# Side-chain preferences of a minibinder against a Stenotrophomonas LprI family protein

The surface that the binder covers is a largely helical face of a lysozyme inhibitor LprI family protein from Stenotrophomonas. It combines nonpolar side chains, notably methionines and a phenylalanine, with polar and charged ones, many of them acidic. The binder is a helical protein of 72 residues that meets this face mainly through its first and third helices.

Target sequence: MPPRRPDDSYNKATLRPQYATCVNSSGGETPVLQACGDEELAWQEQRLEQAFMKIVDGPDGKDKDRVMDEQAAYMSDTNRYCSWDPAEDGQGQMLDAQSCRINRTANRADVLQALTSK

Starting binder sequence: SAEKRAADLLSILYRTLKVFEKDGQITEAVVDRLYEEAAPKLEAARLSSEESLQVFREMLGKLGDEVEKHRQ

Predicted complex (target, then binder):
Amino acid sequence: MPPRRPDDSYNKATLRPQYATCVNSSGGETPVLQACGDEELAWQEQRLEQAFMKIVDGPDGKDKDRVMDEQAAYMSDTNRYCSWDPAEDGQGQMLDAQSCRINRTANRADVLQALTSK
Amino acid sequence: SAEKRAADLLSILYRTLKVFEKDGQITEAVVDRLYEEAAPKLEAARLSSEESLQVFREMLGKLGDEVEKHRQ
Repeated sequence: MPPRRPDDSYNKATLRPQYATCVNSSGGETPVLQACGDEELAWQEQRLEQAFMKIVDGPDGKDKDRVMDEQAAYMSDTNRYCSWDPAEDGQGQMLDAQSCRINRTANRADVLQALTSK
Repeated sequence: SAEKRAADLLSILYRTLKVFEKDGQITEAVVDRLYEEAAPKLEAARLSSEESLQVFREMLGKLGDEVEKHRQ
């Protein structure tokens, strides 16, 4: 059973309008909703990774070191709080875990991207 | 620099592995095994940011596999 989520970074984020369009046109069908989420997660992960690598390739210092520690915690926390148990949980919990992971990823990408902008 | 990139990515990976271990999601043996695999791969990929990211992504995938095994 996943522990309670500690803040709203797991619950809401600014996502692409393409995700909302995909969800709205899905008819509520689980496989379609899952595909919508897979595509949004992949896009957000790519955005996060690009910003992350800019920081890794950037100057050393306390700010970079802090980001490295935060990234480690971010990955562990996201995996811990955005999980579902395939043996005990249903499709609703699977979709909720995906949404949780999308939100966490998008919010983290926003933070890292802001640090890499001029 | 290429050497700095490899060192930084390995450091981030190691910090991540240790956080997962502390959280009970993997064992210390898994930390050691994934670290030992990652170091030469990141060194080999160091001259390309894209290849370095691909290795890092691969290692996170293997971490995910280990987390799943541990949960079972």

Every effect on binding described here comes from a computed assessment of a modelled structure, with no experimental measurement behind it. Each design makes one edit to the binder and is compared with the parent sequence, meaning the best sequence up to that point.

## 1. T16Y

In the starting binder, T16 lies on helix 1 against the target's A72 and M75. With T16Y, predicted affinity is far lower. The complex cannot be modelled with confidence, so there are no new contacts to interpret, although a tyrosine ring may be too bulky for the site.

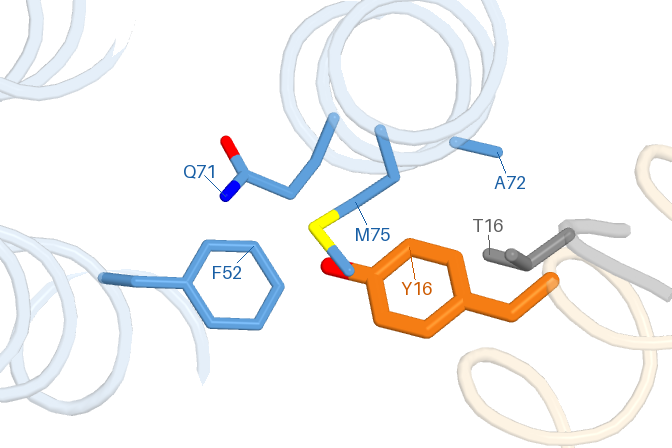
T16Y near target residues F52, Q71, A72 and M75, with the old side chain in gray, the new one in orange and the target's residues in blue. These views use one predicted model apiece and draw its polar contacts as dashes; the discussion ignores those that don't recur across predictions.

## 2. T16L

T16L replaces the same threonine, beside target A72 and M75, with an aliphatic residue. The edit is expected to hurt binding. Leucine keeps both neighbours and reaches target S76, and binder D23 gains a salt bridge to target R80. However, the binder's F20, Q25 and F56 lose contacts with target M75, S76 and F52, respectively, suggesting that leucine fits only at its neighbours' expense.

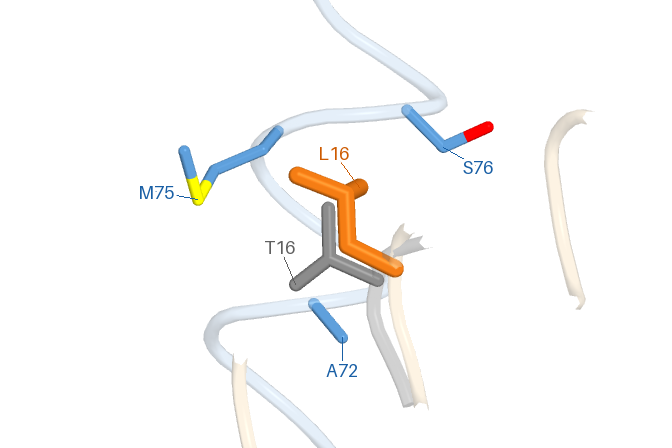
T16L with target residues A72, M75 and S76.

## 3. T16I

T16I presents isoleucine to the threonine's partners, target A72 and M75. Predicted affinity is about the same, and the starting sequence remains the parent. Both contacts persist. Isoleucine, like threonine, branches at the beta carbon, so shape may matter more here than the hydroxyl group.

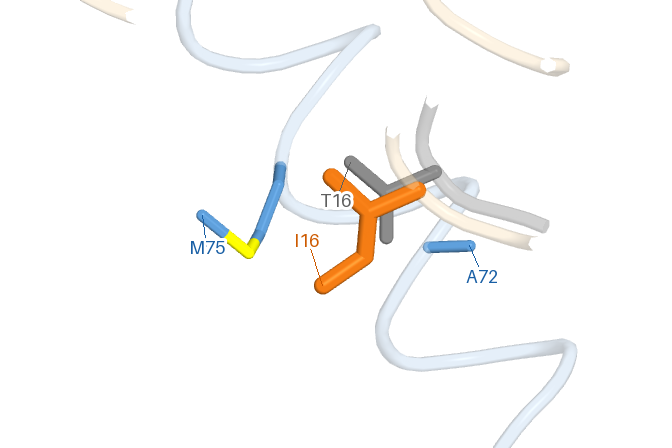
T16I beside the target's A72 and M75.

## 4. V19A

About a turn further along helix 1, V19A shortens a side chain that rests on target S76. Predicted affinity is higher, and the edit enters the parent sequence. The backbone of A19 now hydrogen bonds to S76, binder Q25 bonds to that serine's backbone, and binder D23 forms a salt bridge with target R80. Alanine favours a helix more than valine does, and may let this region settle into a better polar network.

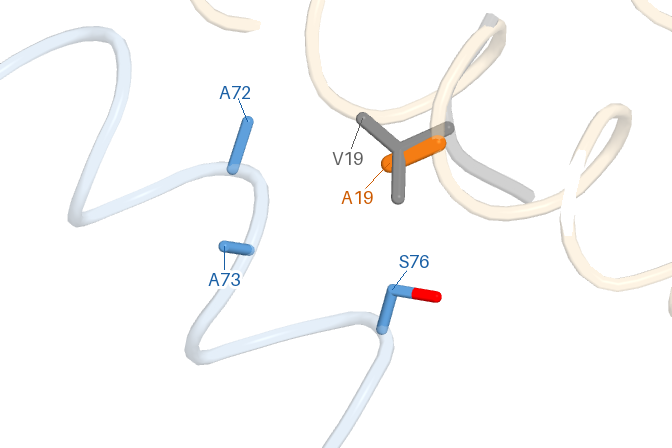
V19A with target residues A72, A73 and S76.

## 5. F56M

On helix 3, F56M exchanges a ring touching target F52 and M75 for a flexible chain. Little change in binding is expected, and the edit is not kept. Methionine finds no stable partner, and binder L9 loses contact with target F52. The ring therefore appears to contribute little.

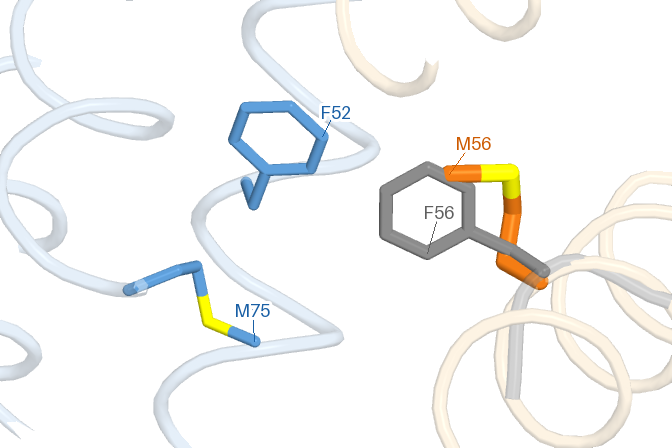
F56M near the target's F52 and M75.

## 6. S49P

S49P alters a helix 3 serine that only grazes target M53 and D57. The edit is expected to help, and it joins V19A in the parent sequence. Proline makes no lasting contact with the target, but binder D8 now reaches target V56 and binder I12 reaches Q71 and A72, while binder L9 loses target F52. The benefit is probably indirect: proline restricts the backbone and may adjust how the helices sit.

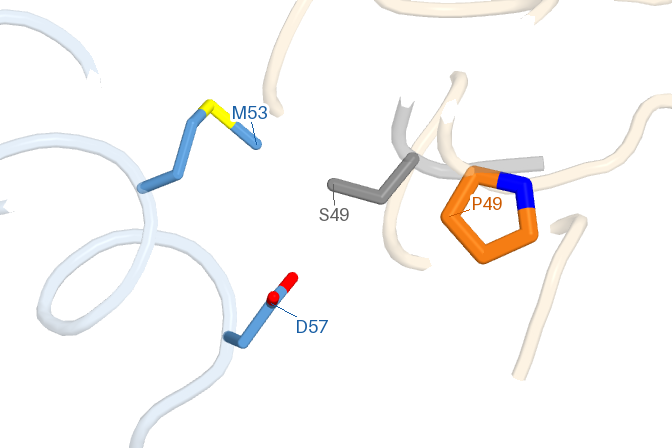
S49P with target residues M53 and D57.

## 7. R5H

Near the start of helix 1, R5H replaces an arginine that forms a salt bridge with target D57. Predicted affinity is essentially unchanged, so arginine stays. Histidine hydrogen bonds to the same aspartate, which may be an adequate substitute, although binder K4 loses its bond to the backbone of target G58.

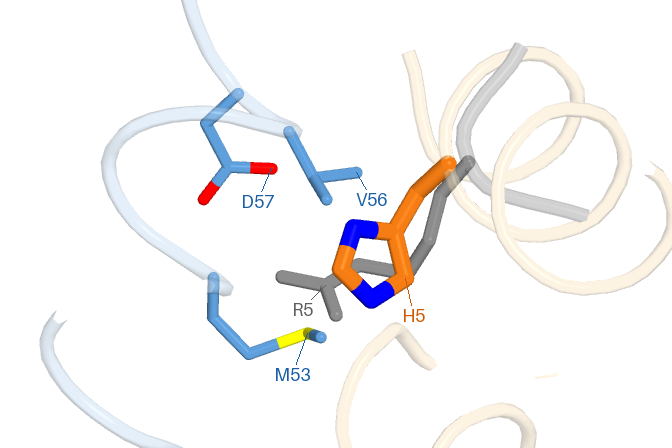
R5H alongside target residues M53, V56 and D57.

## 8. L53R

The binder's L53, on helix 3, lies against target E49 and M53, and L53R gives this position a positive charge. Predicted affinity is lower. Arginine retains M53 but loses E49, forming no salt bridge despite the opposite charges. Leucine's compact nonpolar surface probably suits the methionine and the glutamate's hydrocarbon stem better.

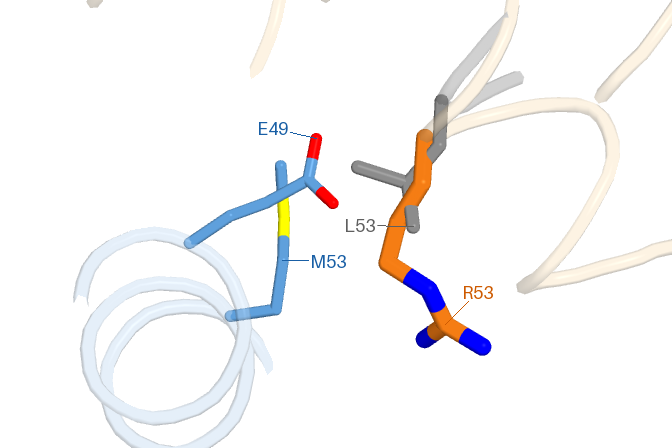
L53R with the target's E49 and M53.

## 9. R15Y

R15Y replaces a helix 1 arginine that forms salt bridges with target D65 and D69, hydrogen bonds to the D65 backbone and leans on M68 and D69. The edit is expected to hurt greatly. Tyrosine merely brushes target D69 and A72, and binder D8, I12 and A19 each lose some packing. A neutral ring apparently cannot replace a cation spanning both aspartates.

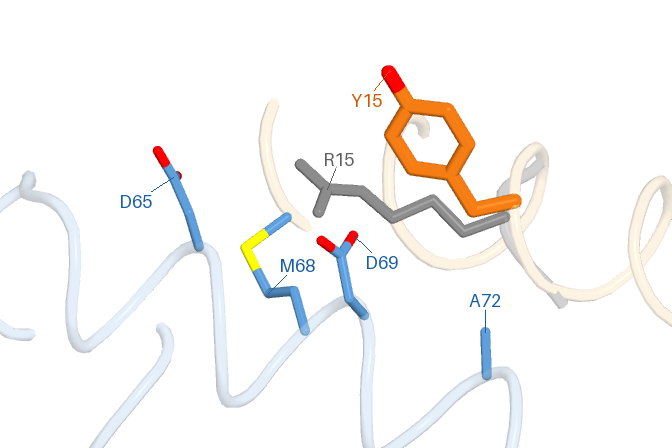
R15Y with target residues D65, M68, D69 and A72.

## 10. T16Y

T16Y is now made in the parent carrying V19A and S49P, where threonine still touches target A72 and M75. Predicted affinity is again far lower. Tyrosine contacts target Q71, A72 and M75, but binder I12 loses Q71 and A72, and binder L60 loses M75. The ring seems to compete for surface that other binder residues already cover.

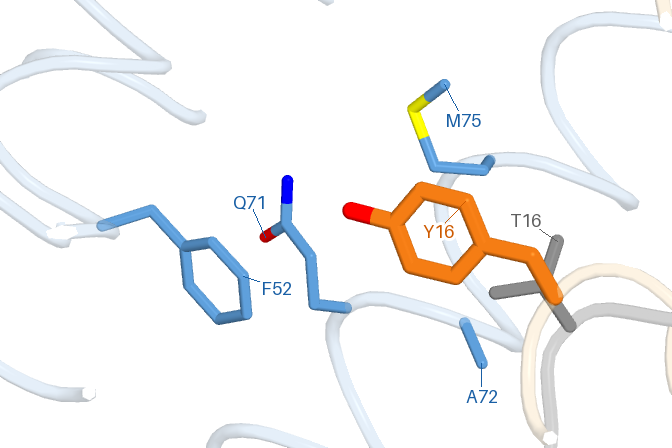
T16Y among target residues F52, Q71, A72 and M75.

## 11. E36Q

E36Q removes a charge from helix 2, at a position with no persistent target contact. The edit is expected neither to help nor to hurt, and is set aside. Glutamine also makes no such contact, as befits a site away from the interface.

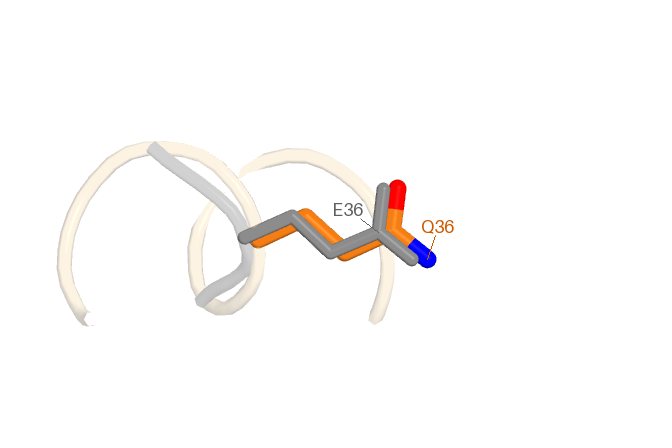
E36Q, with no target residue close enough to be drawn.

## 12. I12Q

In the middle of helix 1, I12 is surrounded by target F52, M68, Q71 and A72, and I12Q introduces an amide there. The result is lower predicted affinity. The binder adopts a different placement, with glutamine against target E49. Burying a polar group in the original, largely nonpolar site is probably unfavourable.

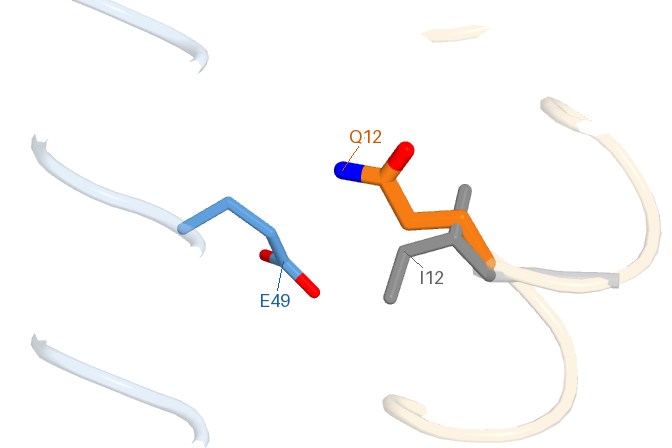
I12Q and target residue E49, with the old binder superimposed on the new pose.

## 13. A19G

A19G removes the methyl group from an alanine that touches target A72 and bonds through its backbone to S76. Predicted affinity is much lower. Glycine only skims S76, and contacts shift as far away as binder K4 and D8. Lost packing and a more flexible helix are both plausible causes.

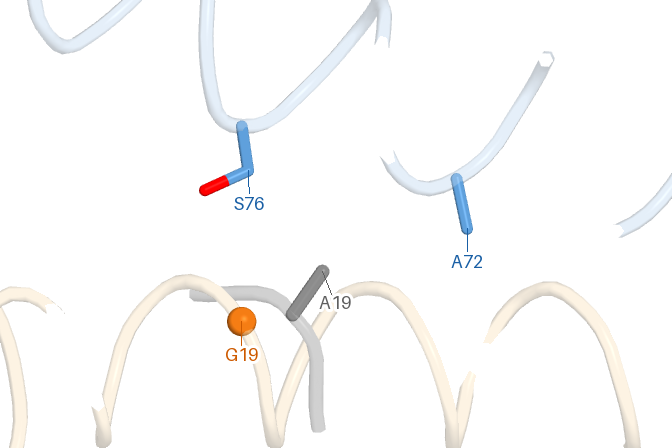
A19G beside the target's A72 and S76.

## 14. D8W

On helix 1, D8 touches target V56 and pairs with K64, but also lies near the like-charged D60. D8W leaves predicted affinity about level and is not adopted. Tryptophan hydrogen bonds to target D60 and spreads over D60, K64, D65 and M68. This broader contact may be offset by losing the salt bridge and the bond between binder K4 and target G58.

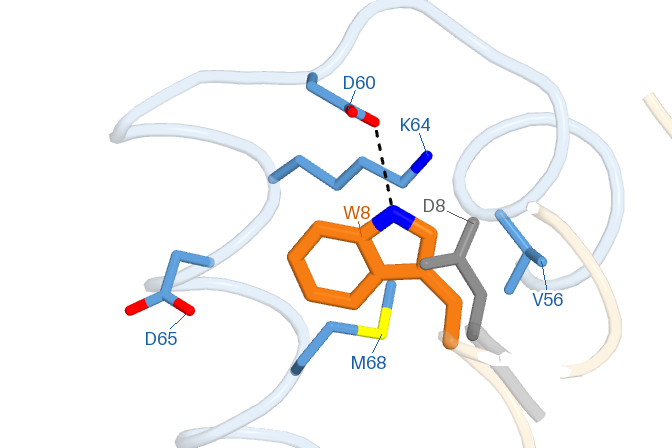
D8W with target residues V56, D60, K64, D65 and M68.

## 15. S11E

S11E lengthens and charges a helix 1 residue in marginal contact with target M68. No appreciable change in affinity is predicted, and serine is retained. Glutamate rests against M68, and binder L9 and F56 gain contacts while K4, D8 and I12 lose some. These changes may roughly cancel.

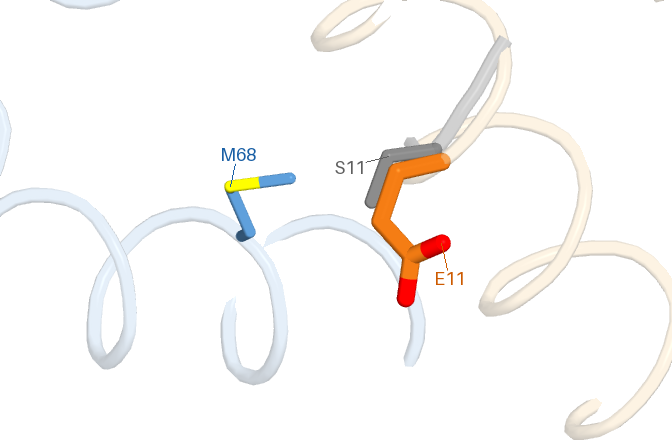
S11E next to the target's M68.

## 16. A19L

A19L puts a larger side chain where alanine meets target A72 and S76. Predicted affinity holds about steady, and the parent keeps alanine. Leucine contacts target A72, A73 and S76, so small size alone cannot explain the preference here. Helix propensity fits better, since alanine and leucine both favour helices more than valine or glycine does.

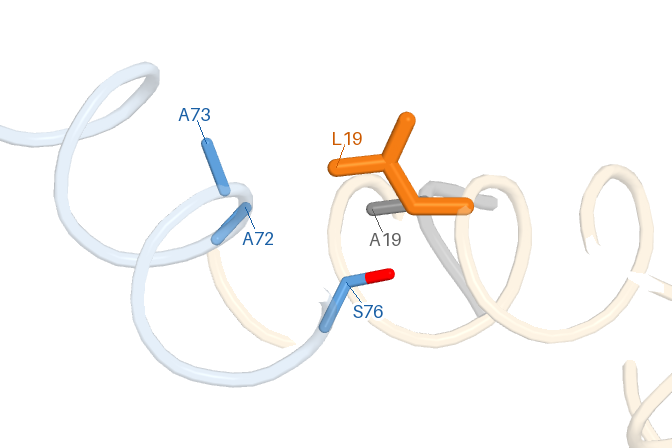
A19L with target residues A72, A73 and S76.

## 17. I12M

I12M substitutes an unbranched nonpolar chain for the isoleucine that contacts target F52, M68, Q71 and A72. Predicted affinity is higher, and the edit is carried forward. Methionine touches the same residues, while binder T16 loses target A72, so the contacts alone do not explain the gain. A flexible chain may simply fit the site more closely.

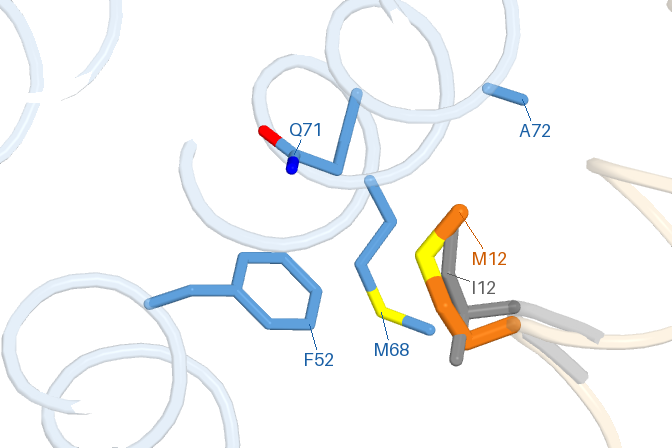
I12M among target residues F52, M68, Q71 and A72.

## 18. R15D

R15D reverses the charge of the arginine that bridges target D65 and D69 and lies on M68. This edit is expected to hurt severely. Aspartate loses those interactions and sits near the negative D69, while binder D8, M12 and A19 shed contacts. Together with R15Y, this points to a need for arginine's salt bridges, with repulsion a likely added cost.

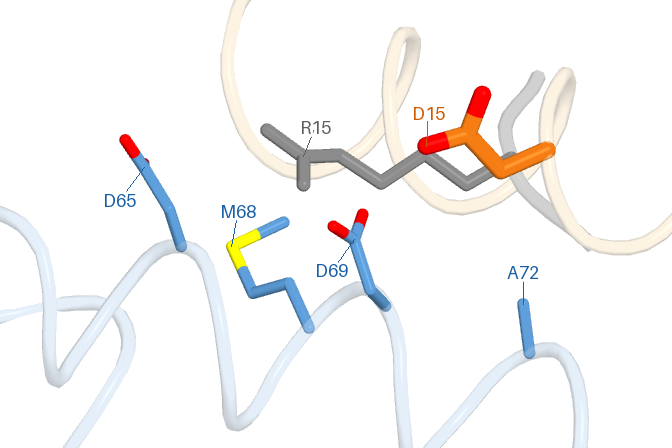
R15D with target residues D65, M68, D69 and A72.

## The resulting binder and the target's preferences

The best design carries V19A, S49P and I12M. Its predicted affinity is far higher than that of the starting sequence, and its interface is modelled with confidence.

Final binder sequence: SAEKRAADLLSMLYRTLKAFEKDGQITEAVVDRLYEEAAPKLEAARLSPEESLQVFREMLGKLGDEVEKHRQ

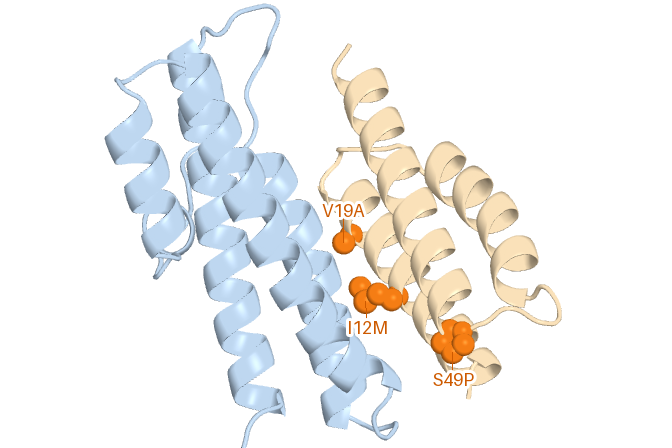
The whole final complex, with the target in pale blue, the binder in pale orange and the side chains changed by I12M, V19A and S49P as orange spheres.

The predictions favour an interface carried by binder positions 12, 15, 16 and 19, along one face of helix 1. Position 12 calls for a nonpolar chain against target F52 and M68, with methionine the best of those tried. Position 15 favours arginine, which spans target D65 and D69. Position 16 suits beta-branched threonine or isoleucine beside target M75, and position 19 suits a helix former, alanine or leucine, beside target A72 and S76.

On helix 3, the predictions favour leucine over arginine at position 53, and proline at 49, which seems to act indirectly. Binder positions 5, 8, 11, 36 and 56 each tolerate the one substitution tried. The edits to avoid, as modelled, are those that put a polar amide at 12, remove the positive charge at 15, crowd 16 with leucine or tyrosine, or place glycine at 19.